# A nanobody against a UPF0102 protein, replacement by replacement

An aspartate in a loop set a negative charge at the edge of this binding site, beside a largely hydrophobic surface of strands and helix. The target was the UPF0102 protein OSH07_00420 from Alphaproteobacteria, and the binder was a nanobody (VHH). All structures and binding effects here were computed, and only experiments could confirm them.

Target sequence: MTKTATTRATTTMARPDRRASERRGRFAETVAALYLNLKGYRIVARRFRSPLGEIDLVMRRGDMLVFVEVKARRTRDAAILAITPAARDRLIRAAKSFIGRHPETAGLALRFDIVAILPRRLPHHIVDAFARDR

Starting nanobody: QLQLVESGGGLVQAGGSLRLSCTASGFTYNMGWFRQGPGKEREFVASISRSGGSTYYADSVKGRFTISRDNAKNTLYLQMNSLKSEDTAVYYCAAGRYLLVGASDFVDYWGKGTRVTVSS

This is the structural model for those sequences.
Amino acid sequence: MTKTATTRATTTMARPDRRASERRGRFAETVAALYLNLKGYRIVARRFRSPLGEIDLVMRRGDMLVFVEVKARRTRDAAILAITPAARDRLIRAAKSFIGRHPETAGLALRFDIVAILPRRLPHHIVDAFARDR
Amino acid sequence: QLQLVESGGGLVQAGGSLRLSCTASGFTYNMGWFRQGPGKEREFVASISRSGGSTYYADSVKGRFTISRDNAKNTLYLQMNSLKSEDTAVYYCAAGRYLLVGASDFVDYWGKGTRVTVSS
Repeated sequence: MTKTATTRATTTMARPDRRASERRGRFAETVAALYLNLKGYRIVARRFRSPLGEIDLVMRRGDMLVFVEVKARRTRDAAILAITPAARDRLIRAAKSFIGRHPETAGLALRFDIVAILPRRLPHHIVDAFARDR
Repeated sequence: QLQLVESGGGLVQAGGSLRLSCTASGFTYNMGWFRQGPGKEREFVASISRSGGSTYYADSVKGRFTISRDNAKNTLYLQMNSLKSEDTAVYYCAAGRYLLVGASDFVDYWGKGTRVTVSS
């Protein structure tokens, strides 16, 4: 009977720590929301989820409804590199789901922003982050 | 089905002015102008709310272009002053239920476009 000799009691050490990652994500979103709140935006929704995609923050200022992707990155360059056509398309699909479920938003301007949370630095707010890719 | 018809395009010298019009065949919407230059993707120019109370402009045209609307005539205008060669494009009228800022993905209706050529 040789079926027990190769037990790799090793697999649990390779698993990512989902609780730590989730806590860092919630912290980054809270910092972004506070930063935007100080800039005059109010929170409309947090962590909106749909089959079509997710939105980290939905913010409003005046007639502008802003869909915000929050990125926790080590550098500004890493946050900018995360601005991809695929990320844009995902956020647009999620935004369409959001406005479809919130008919009271009709007539508002729509904008897509990124907020990068950087260590030991103020957040970097990239206004209208996906317009140029069109 | 809303139909949008642009007019007022043409050839103009740099520094000159031109006014574009767009007539709509139906109900009032949030309206805007987009443009597409040679070899470029379509880009946002300006938008105006259904009531006319809110306007937005691309940075490249702020201070030179003015969007307005006459809801009694179902007509959208774009006054273009201090024209530059980089303003050469086909200009499209756009309409939608949402105010059009920065992204064409929420445009419900497009016009066929009117050509503007700015010579130097």

Residues were numbered sequentially along each chain, without an antibody scheme. In the starting model, binder Ser54 hydrogen-bonded to that aspartate, target Asp63. Binder Asp105 formed a salt bridge with target Arg88, while binder Tyr98 and Phe106 covered target Ile99 and Leu110. Each trial made two replacements in the best binder so far, called the template, so neither replacement could be judged alone.

## Trial 1: Arg98 and Trp99

Arginine went in place of Tyr98, which lay against target Ile99, Thr105, Ala106 and Leu110, and tryptophan in place of Leu99, whose backbone bonded to target Leu108. The complex was predicted to be about as stable as before, and the template stayed. Arg98 kept most of the packing and added hydrogen bonds to the target backbone, perhaps offsetting Trp99, which only grazed target Ala109.

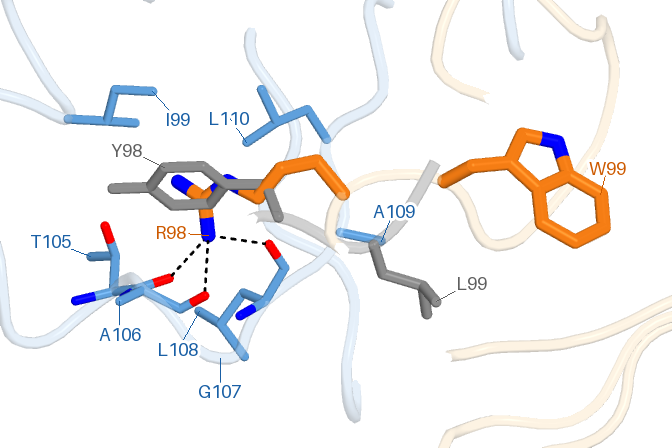
Arg98 and Trp99 near target Ile99, Ala109 and Leu110, with old side chains gray, new ones orange and target residues blue. Here and below, any dashes link polar atoms that lie close in one sampled model; a bond that most other predictions lack is treated as absent in the text.

## Trial 2: Val56 and Tyr106

Valine went in place of Tyr56, which touched target Met64 and Ala109, and tyrosine in place of Phe106, which sat among target Lys96, Ile99, Leu110 and Phe112. Predicted binding was compromised. The variant could not be placed reliably, so no contacts explained why.

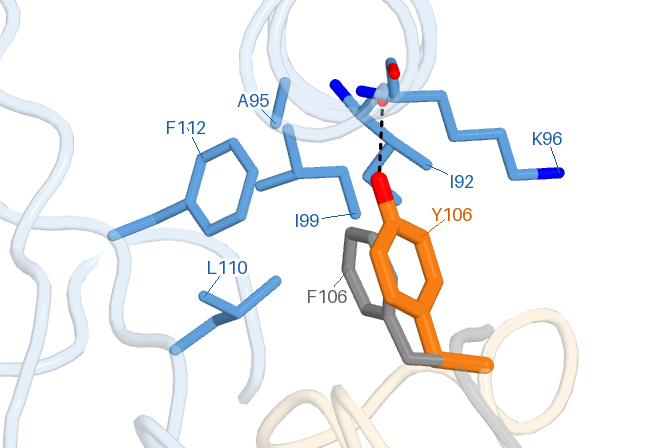
Tyrosine in place of Phe106, with target Ile99, Leu110 and Phe112.

## Trial 3: Thr30 and Lys97

This trial put threonine in place of Asn30, which grazed target Gly107, and lysine in place of Arg97, whose backbone bonded to that glycine. Computed binding surpassed the template's, and the variant became the template. Thr30 hydrogen-bonded to the backbone of target Gly107 and Leu108, while Lys97 kept the backbone bond and touched target Ala106. A hydroxyl on a short side chain plausibly suited this loop's exposed backbone.

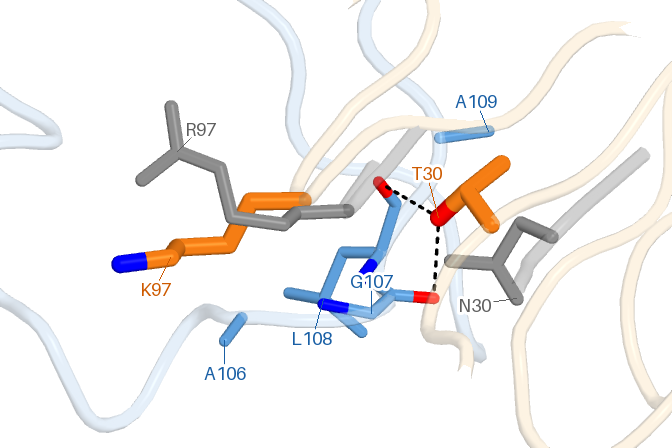
Thr30 and Lys97 with target Ala106, Gly107 and Leu108.

## Trial 4: Glu50 and Phe98

Glutamate went in place of Arg50, which contacted target Gly107, and phenylalanine in place of Tyr98, now hydrogen-bonded to target Thr105 and Ala106. Judged against the template, the modelled hold was looser. Glu50 kept arginine's contacts, and Phe98 kept the packing but lost the hydrogen bonds. The missing hydroxyl may have mattered, as may a new negative charge near target Asp63.

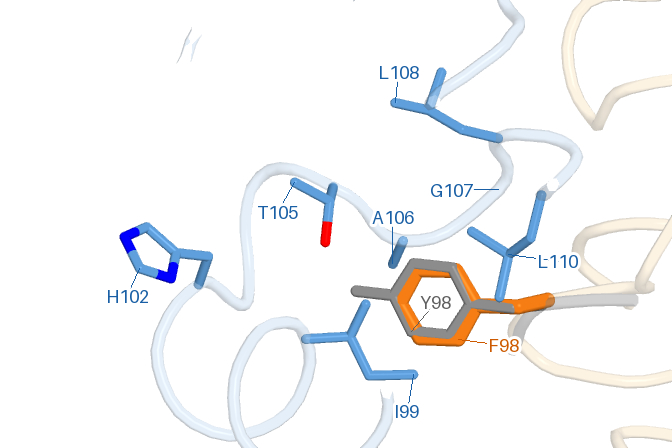
Phenylalanine in place of Tyr98, with target Ile99, Thr105 and Ala106.

## Trial 5: Gln30 and Tyr54

The variant carried glutamine in place of Thr30, bonded to target Gly107 and Leu108, and tyrosine in place of Ser54, now bonded to the backbone of target Asp63. The complex was predicted to be less stable. Gln30 lost the bond to Gly107, and Tyr54 merely rested against Asp63. Both were possibly too long for these close-range bonds.

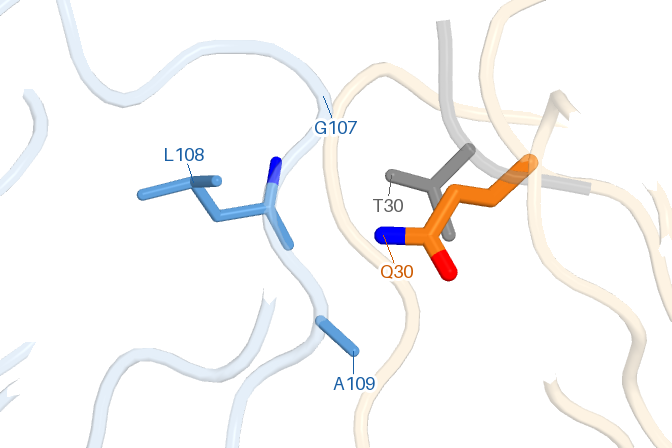
Glutamine in place of Thr30, with target Gly107, Leu108 and Ala109.

## Trial 6: Val49 and Leu106

Valine went in place of Ser49, a hydrogen-bond partner of target Asp63, and leucine in place of Phe106, which covered target Ile92, Lys96, Ile99 and Leu110. Binding was expected to suffer. Val49 had no hydroxyl to offer the aspartate, and Leu106 reached neither isoleucine, suggesting that it underfilled the patch.

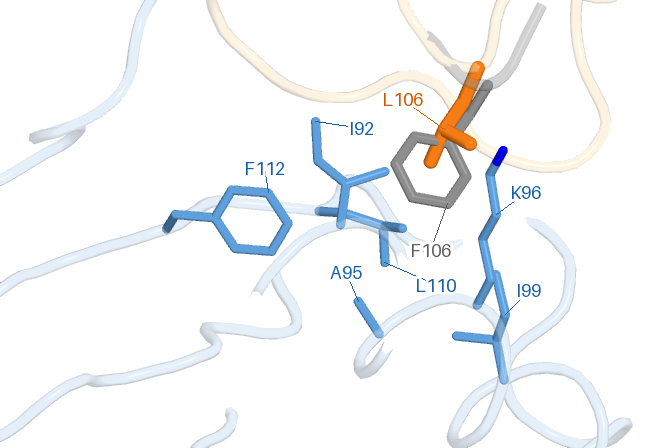
Leucine in place of Phe106, with target Ile92, Lys96, Ile99 and Leu110.

## Trial 7: Trp99 and Gln106

Next came tryptophan in place of Leu99, whose backbone now paired with target Leu110, and glutamine in place of Phe106 on the hydrophobic patch. Predicted binding trailed the template's by far, and no dependable pose emerged. A polar amide probably suited that patch poorly, though tryptophan may have contributed.

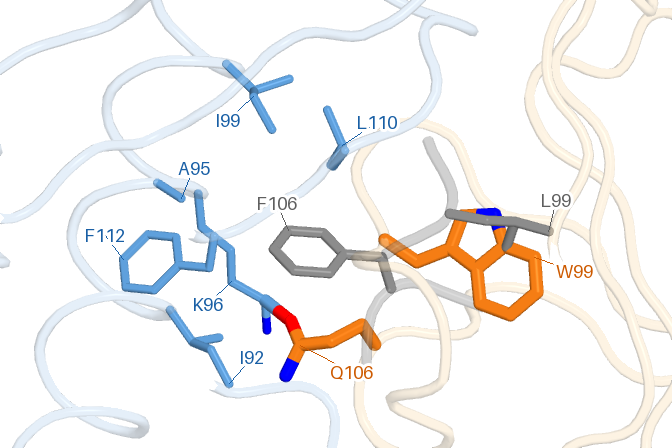
Trp99 and Gln106 with target Ile92, Ile99 and Leu110.

## Trial 8: Val97 and Trp100

Valine went in place of Lys97, which met target Ala106 and Gly107, and tryptophan in place of Leu100, which lay along target Leu110, Arg111 and Phe112. The modelled hold was looser than the template's. Val97 kept lysine's contacts, and Trp100 reached target Arg88, Ile92, Asp128 and Phe130. However, binder Thr30 and Ser49 lost hydrogen bonds, so accommodating the large ring may have disturbed the interface elsewhere.

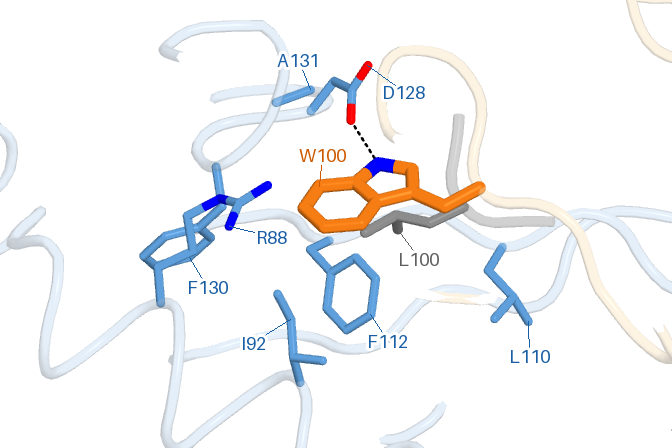
Tryptophan in place of Leu100, with target Arg88, Phe112 and Asp128.

## Trial 9: Trp99 and Gly104

This trial put tryptophan in place of Leu99, the backbone partner of target Leu110, and glycine in place of Ser104, which had no lasting target contact. The complex was predicted to be far less stable. There was no trustworthy pose to interpret. Since Trp99 had been tolerated beside Arg98, its effect may have depended on its neighbours, or glycine may have loosened the loop.

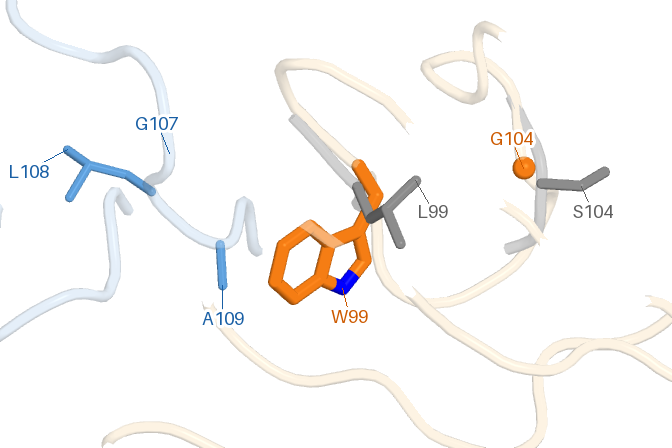
Trp99 and Gly104 with target Gly107, Leu108 and Ala109.

## Trial 10: Pro29 and Asp51

Proline went in place of Tyr29, which leaned on target Ala106 and Gly107, and aspartate in place of Ser51, which bonded to target Asp63. Predicted binding was compromised. Neither newcomer held a steady contact, and binder Thr30 lost its hydrogen bonds. Proline may have distorted its loop, while Asp51 probably repelled the target's aspartate.

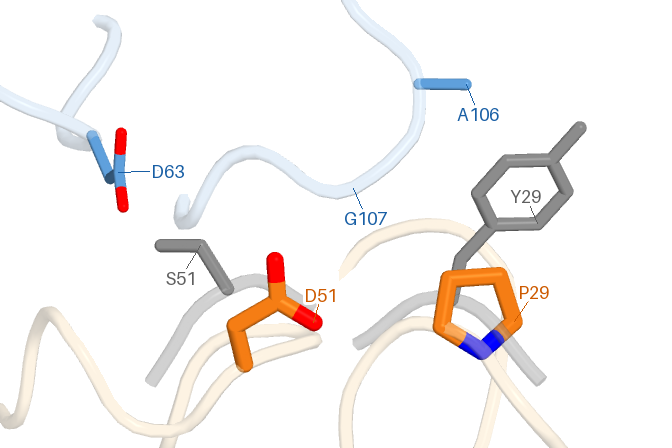
Pro29 and Asp51 with target Asp63, Ala106 and Gly107.

## Trial 11: Trp100 and Gly101

The variant had tryptophan in place of Leu100, on the target strand, and glycine in place of Val101, which touched target Met64 and Arg111 and paired backbones with Leu110. Computed binding trailed the template's. Trp100 again reached target Arg88 and Asp128, but Gly101 disengaged and binder Asp105 lost its salt bridge. The added reach apparently did not repay those losses.

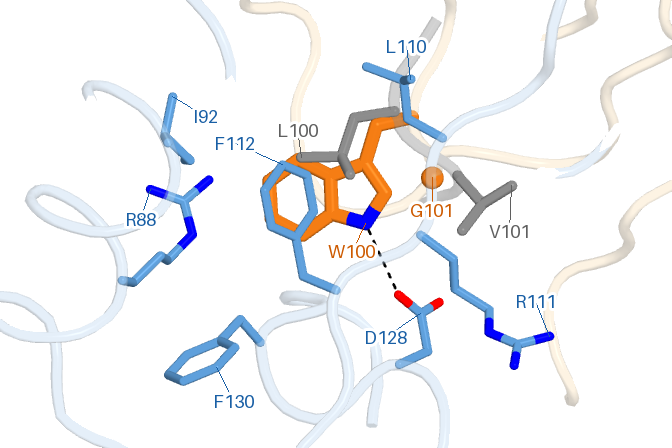
Trp100 and Gly101 with target Arg88, Leu110, Arg111 and Asp128.

## Trial 12: Arg97 and Gly98

Arginine returned in place of Lys97, beside target Ala106 and Gly107, with glycine in place of Tyr98, which contacted target Ile99, Thr105, Ala106 and Leu110. The modelled hold was far firmer, and this variant became the template. Arg97 kept the backbone bond, Gly98 scarcely met the target, and binder Thr30 and Tyr56 gained packing. The contacts did not explain so large a gain, although removing the ring may have let the loops settle better.

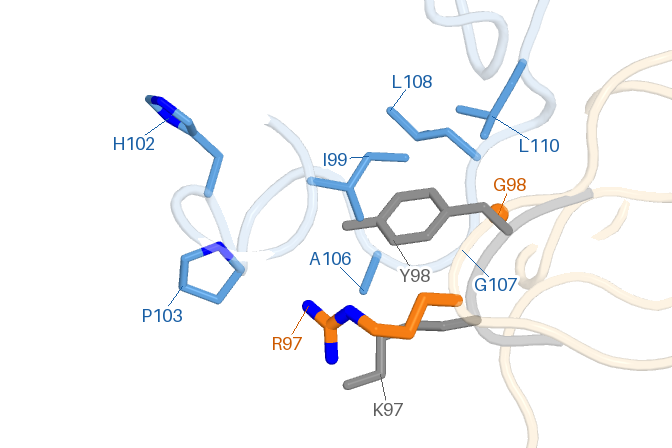
Arg97 and Gly98 with target Ile99, Ala106, Gly107 and Leu110.

## Trial 13: Asn49 and His51

Asparagine went in place of Ser49 and histidine in place of Ser51, both serines having bonded to target Asp63. The complex was predicted to be far less stable. Asn49 kept its bond, but His51 lost contact and binder Arg50 lost its backbone bond to target Gly107. Larger side chains probably fitted poorly around the aspartate.

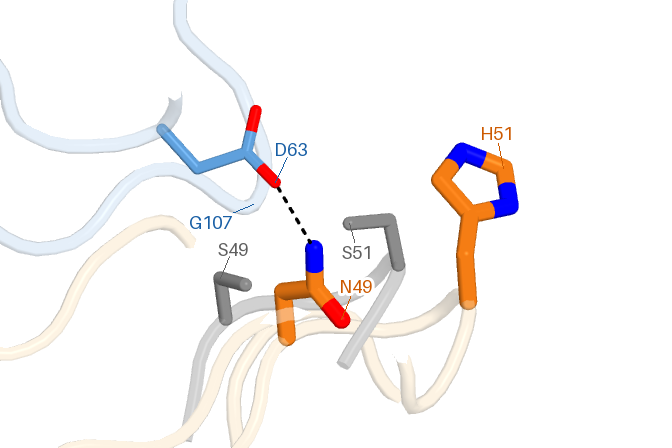
Asn49 and His51 with target Asp63 and Gly107.

## Trial 14: Lys49 and Tyr50

This trial put lysine in place of Ser49, bonded to target Asp63, and tyrosine in place of Arg50, which met target Gly107. Binding was expected to suffer greatly, and the binder's position was uncertain. Lysine might have attracted the aspartate, but perhaps lacked room.

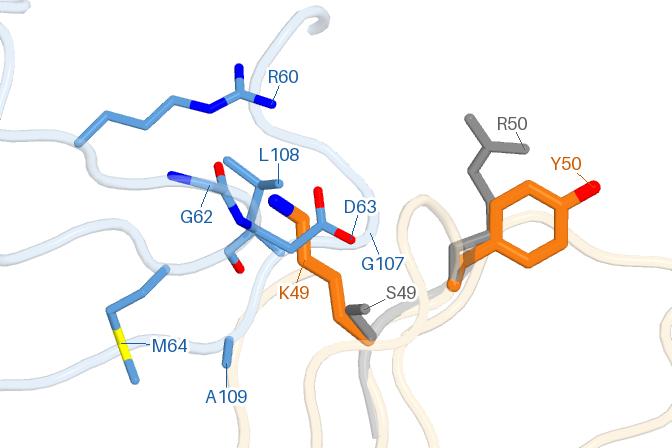
Lys49 and Tyr50, laid onto the template's pose, with target Asp63 and Gly107.

## Trial 15: Asn98 and Ser103

Asparagine went in place of Gly98, which brushed target Leu108 and Leu110, and serine in place of Ala103, which brushed target Arg88. Computed binding surpassed the template's, and both replacements were carried forward. Asn98 touched target Ile99 and Leu110 and bonded to the backbone of Thr105 and Leu108, while Ser103 bonded to target Arg88. Binder Arg97 and Tyr56 also gained hydrogen bonds. Compact polar groups seemingly found partners without crowding the loop.

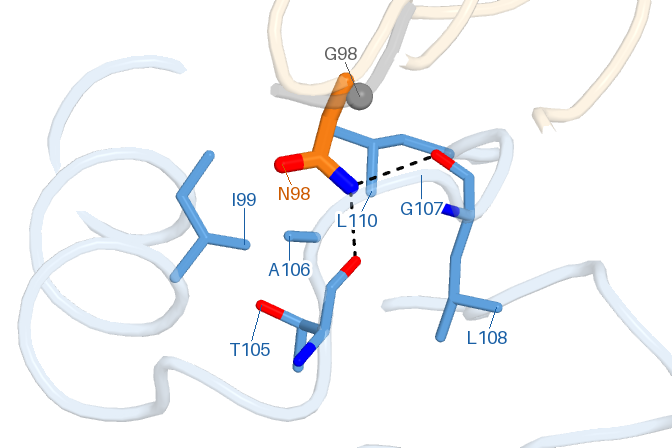
Asparagine in place of Gly98, with target Ile99, Thr105, Leu108 and Leu110.

## Trial 16: Tyr30 and Phe99

The variant carried tyrosine in place of Thr30, by now only skimming target Gly107 to Ala109, and phenylalanine in place of Leu99, still paired with target Leu110. The modelled hold was far looser. The binder shifted, leaving Tyr30 faintly touching target Leu110 and Asp128, and Phe99 without a steady partner. One or both rings were probably too bulky for the earlier pose.

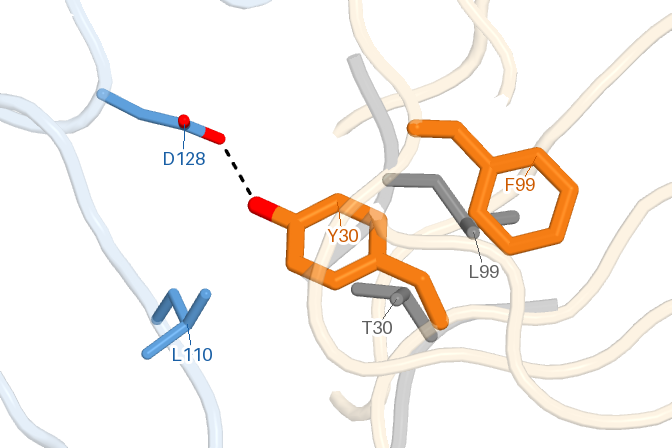
Tyr30 and Phe99 with target Leu110 and Asp128, the template laid onto the new pose.

## Trial 17: Lys52 and Phe97

Lysine went in place of Gly52, which grazed target Asp63, and phenylalanine in place of Arg97, whose side chain bonded to target Thr105 and the backbone of Ile99 and His102. Predicted binding fell far behind the template's. Lys52 bonded to Asp63 only through its backbone, and Phe97 lay against target Pro103 and Ala106. Losing arginine's hydrogen bonds was a likely cost, and losing glycine's flexibility a possible one.

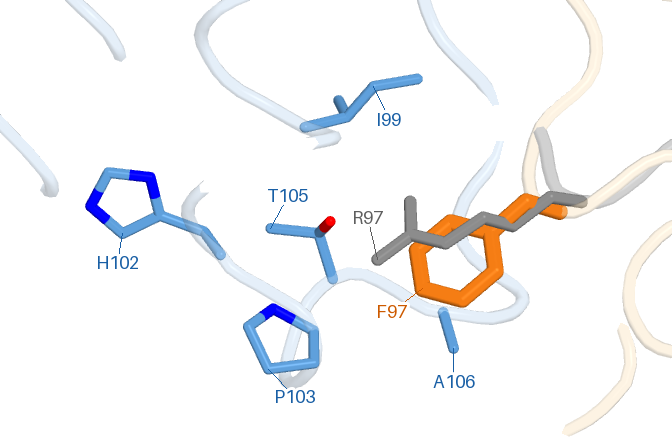
Phenylalanine in place of Arg97, with target Ile99, His102, Pro103 and Thr105.

## The final design and what the target wanted

The best design came from trial 15 and was predicted to bind far better than the start. It carried threonine in place of Asn30, asparagine in place of Tyr98 and serine in place of Ala103, with Arg97 restored.

Final nanobody: QLQLVESGGGLVQAGGSLRLSCTASGFTYTMGWFRQGPGKEREFVASISRSGGSTYYADSVKGRFTISRDNAKNTLYLQMNSLKSEDTAVYYCAAGRNLLVGSSDFVDYWGKGTRVTVSS

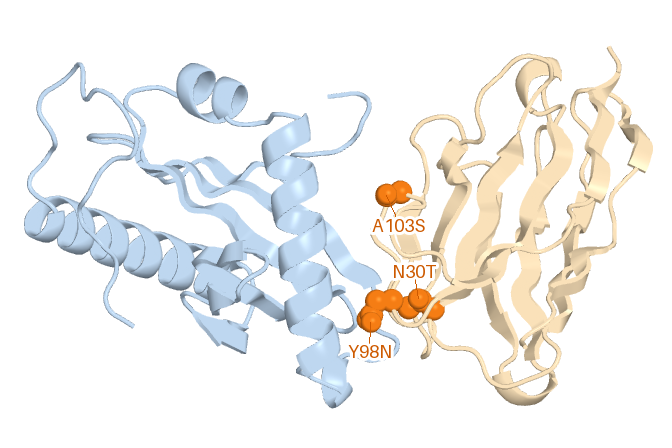
The final complex, target pale blue and binder pale orange, with side chains that differed from the start as orange spheres.

The predictions favored a hydrophobic centre of well-matched size. Binder Leu99 and Val101 paired their backbones with target Leu110, binder Leu100 lay along that strand, and binder Phe106 covered the patch between strand and helix.

Around that centre they favored polar side chains, mostly compact. On the binder, these were Ser49, Ser51 and Ser54 beside the target's Asp63, Thr30 and Asn98 near its Gly107 loop, and Ser103 and Asp105 facing its Arg88. Binder Arg97 supplied a longer reach to the backbone of target Ile99 and His102.

With the caution that replacements always came in pairs, the predictions argued against bulk or negative charge near target Asp63, glycine at binder positions 101 and 104, and giving up Tyr29 or Phe106. Large rings at binder positions 30, 99 and 100 also generally fared poorly, even when they touched more of the target.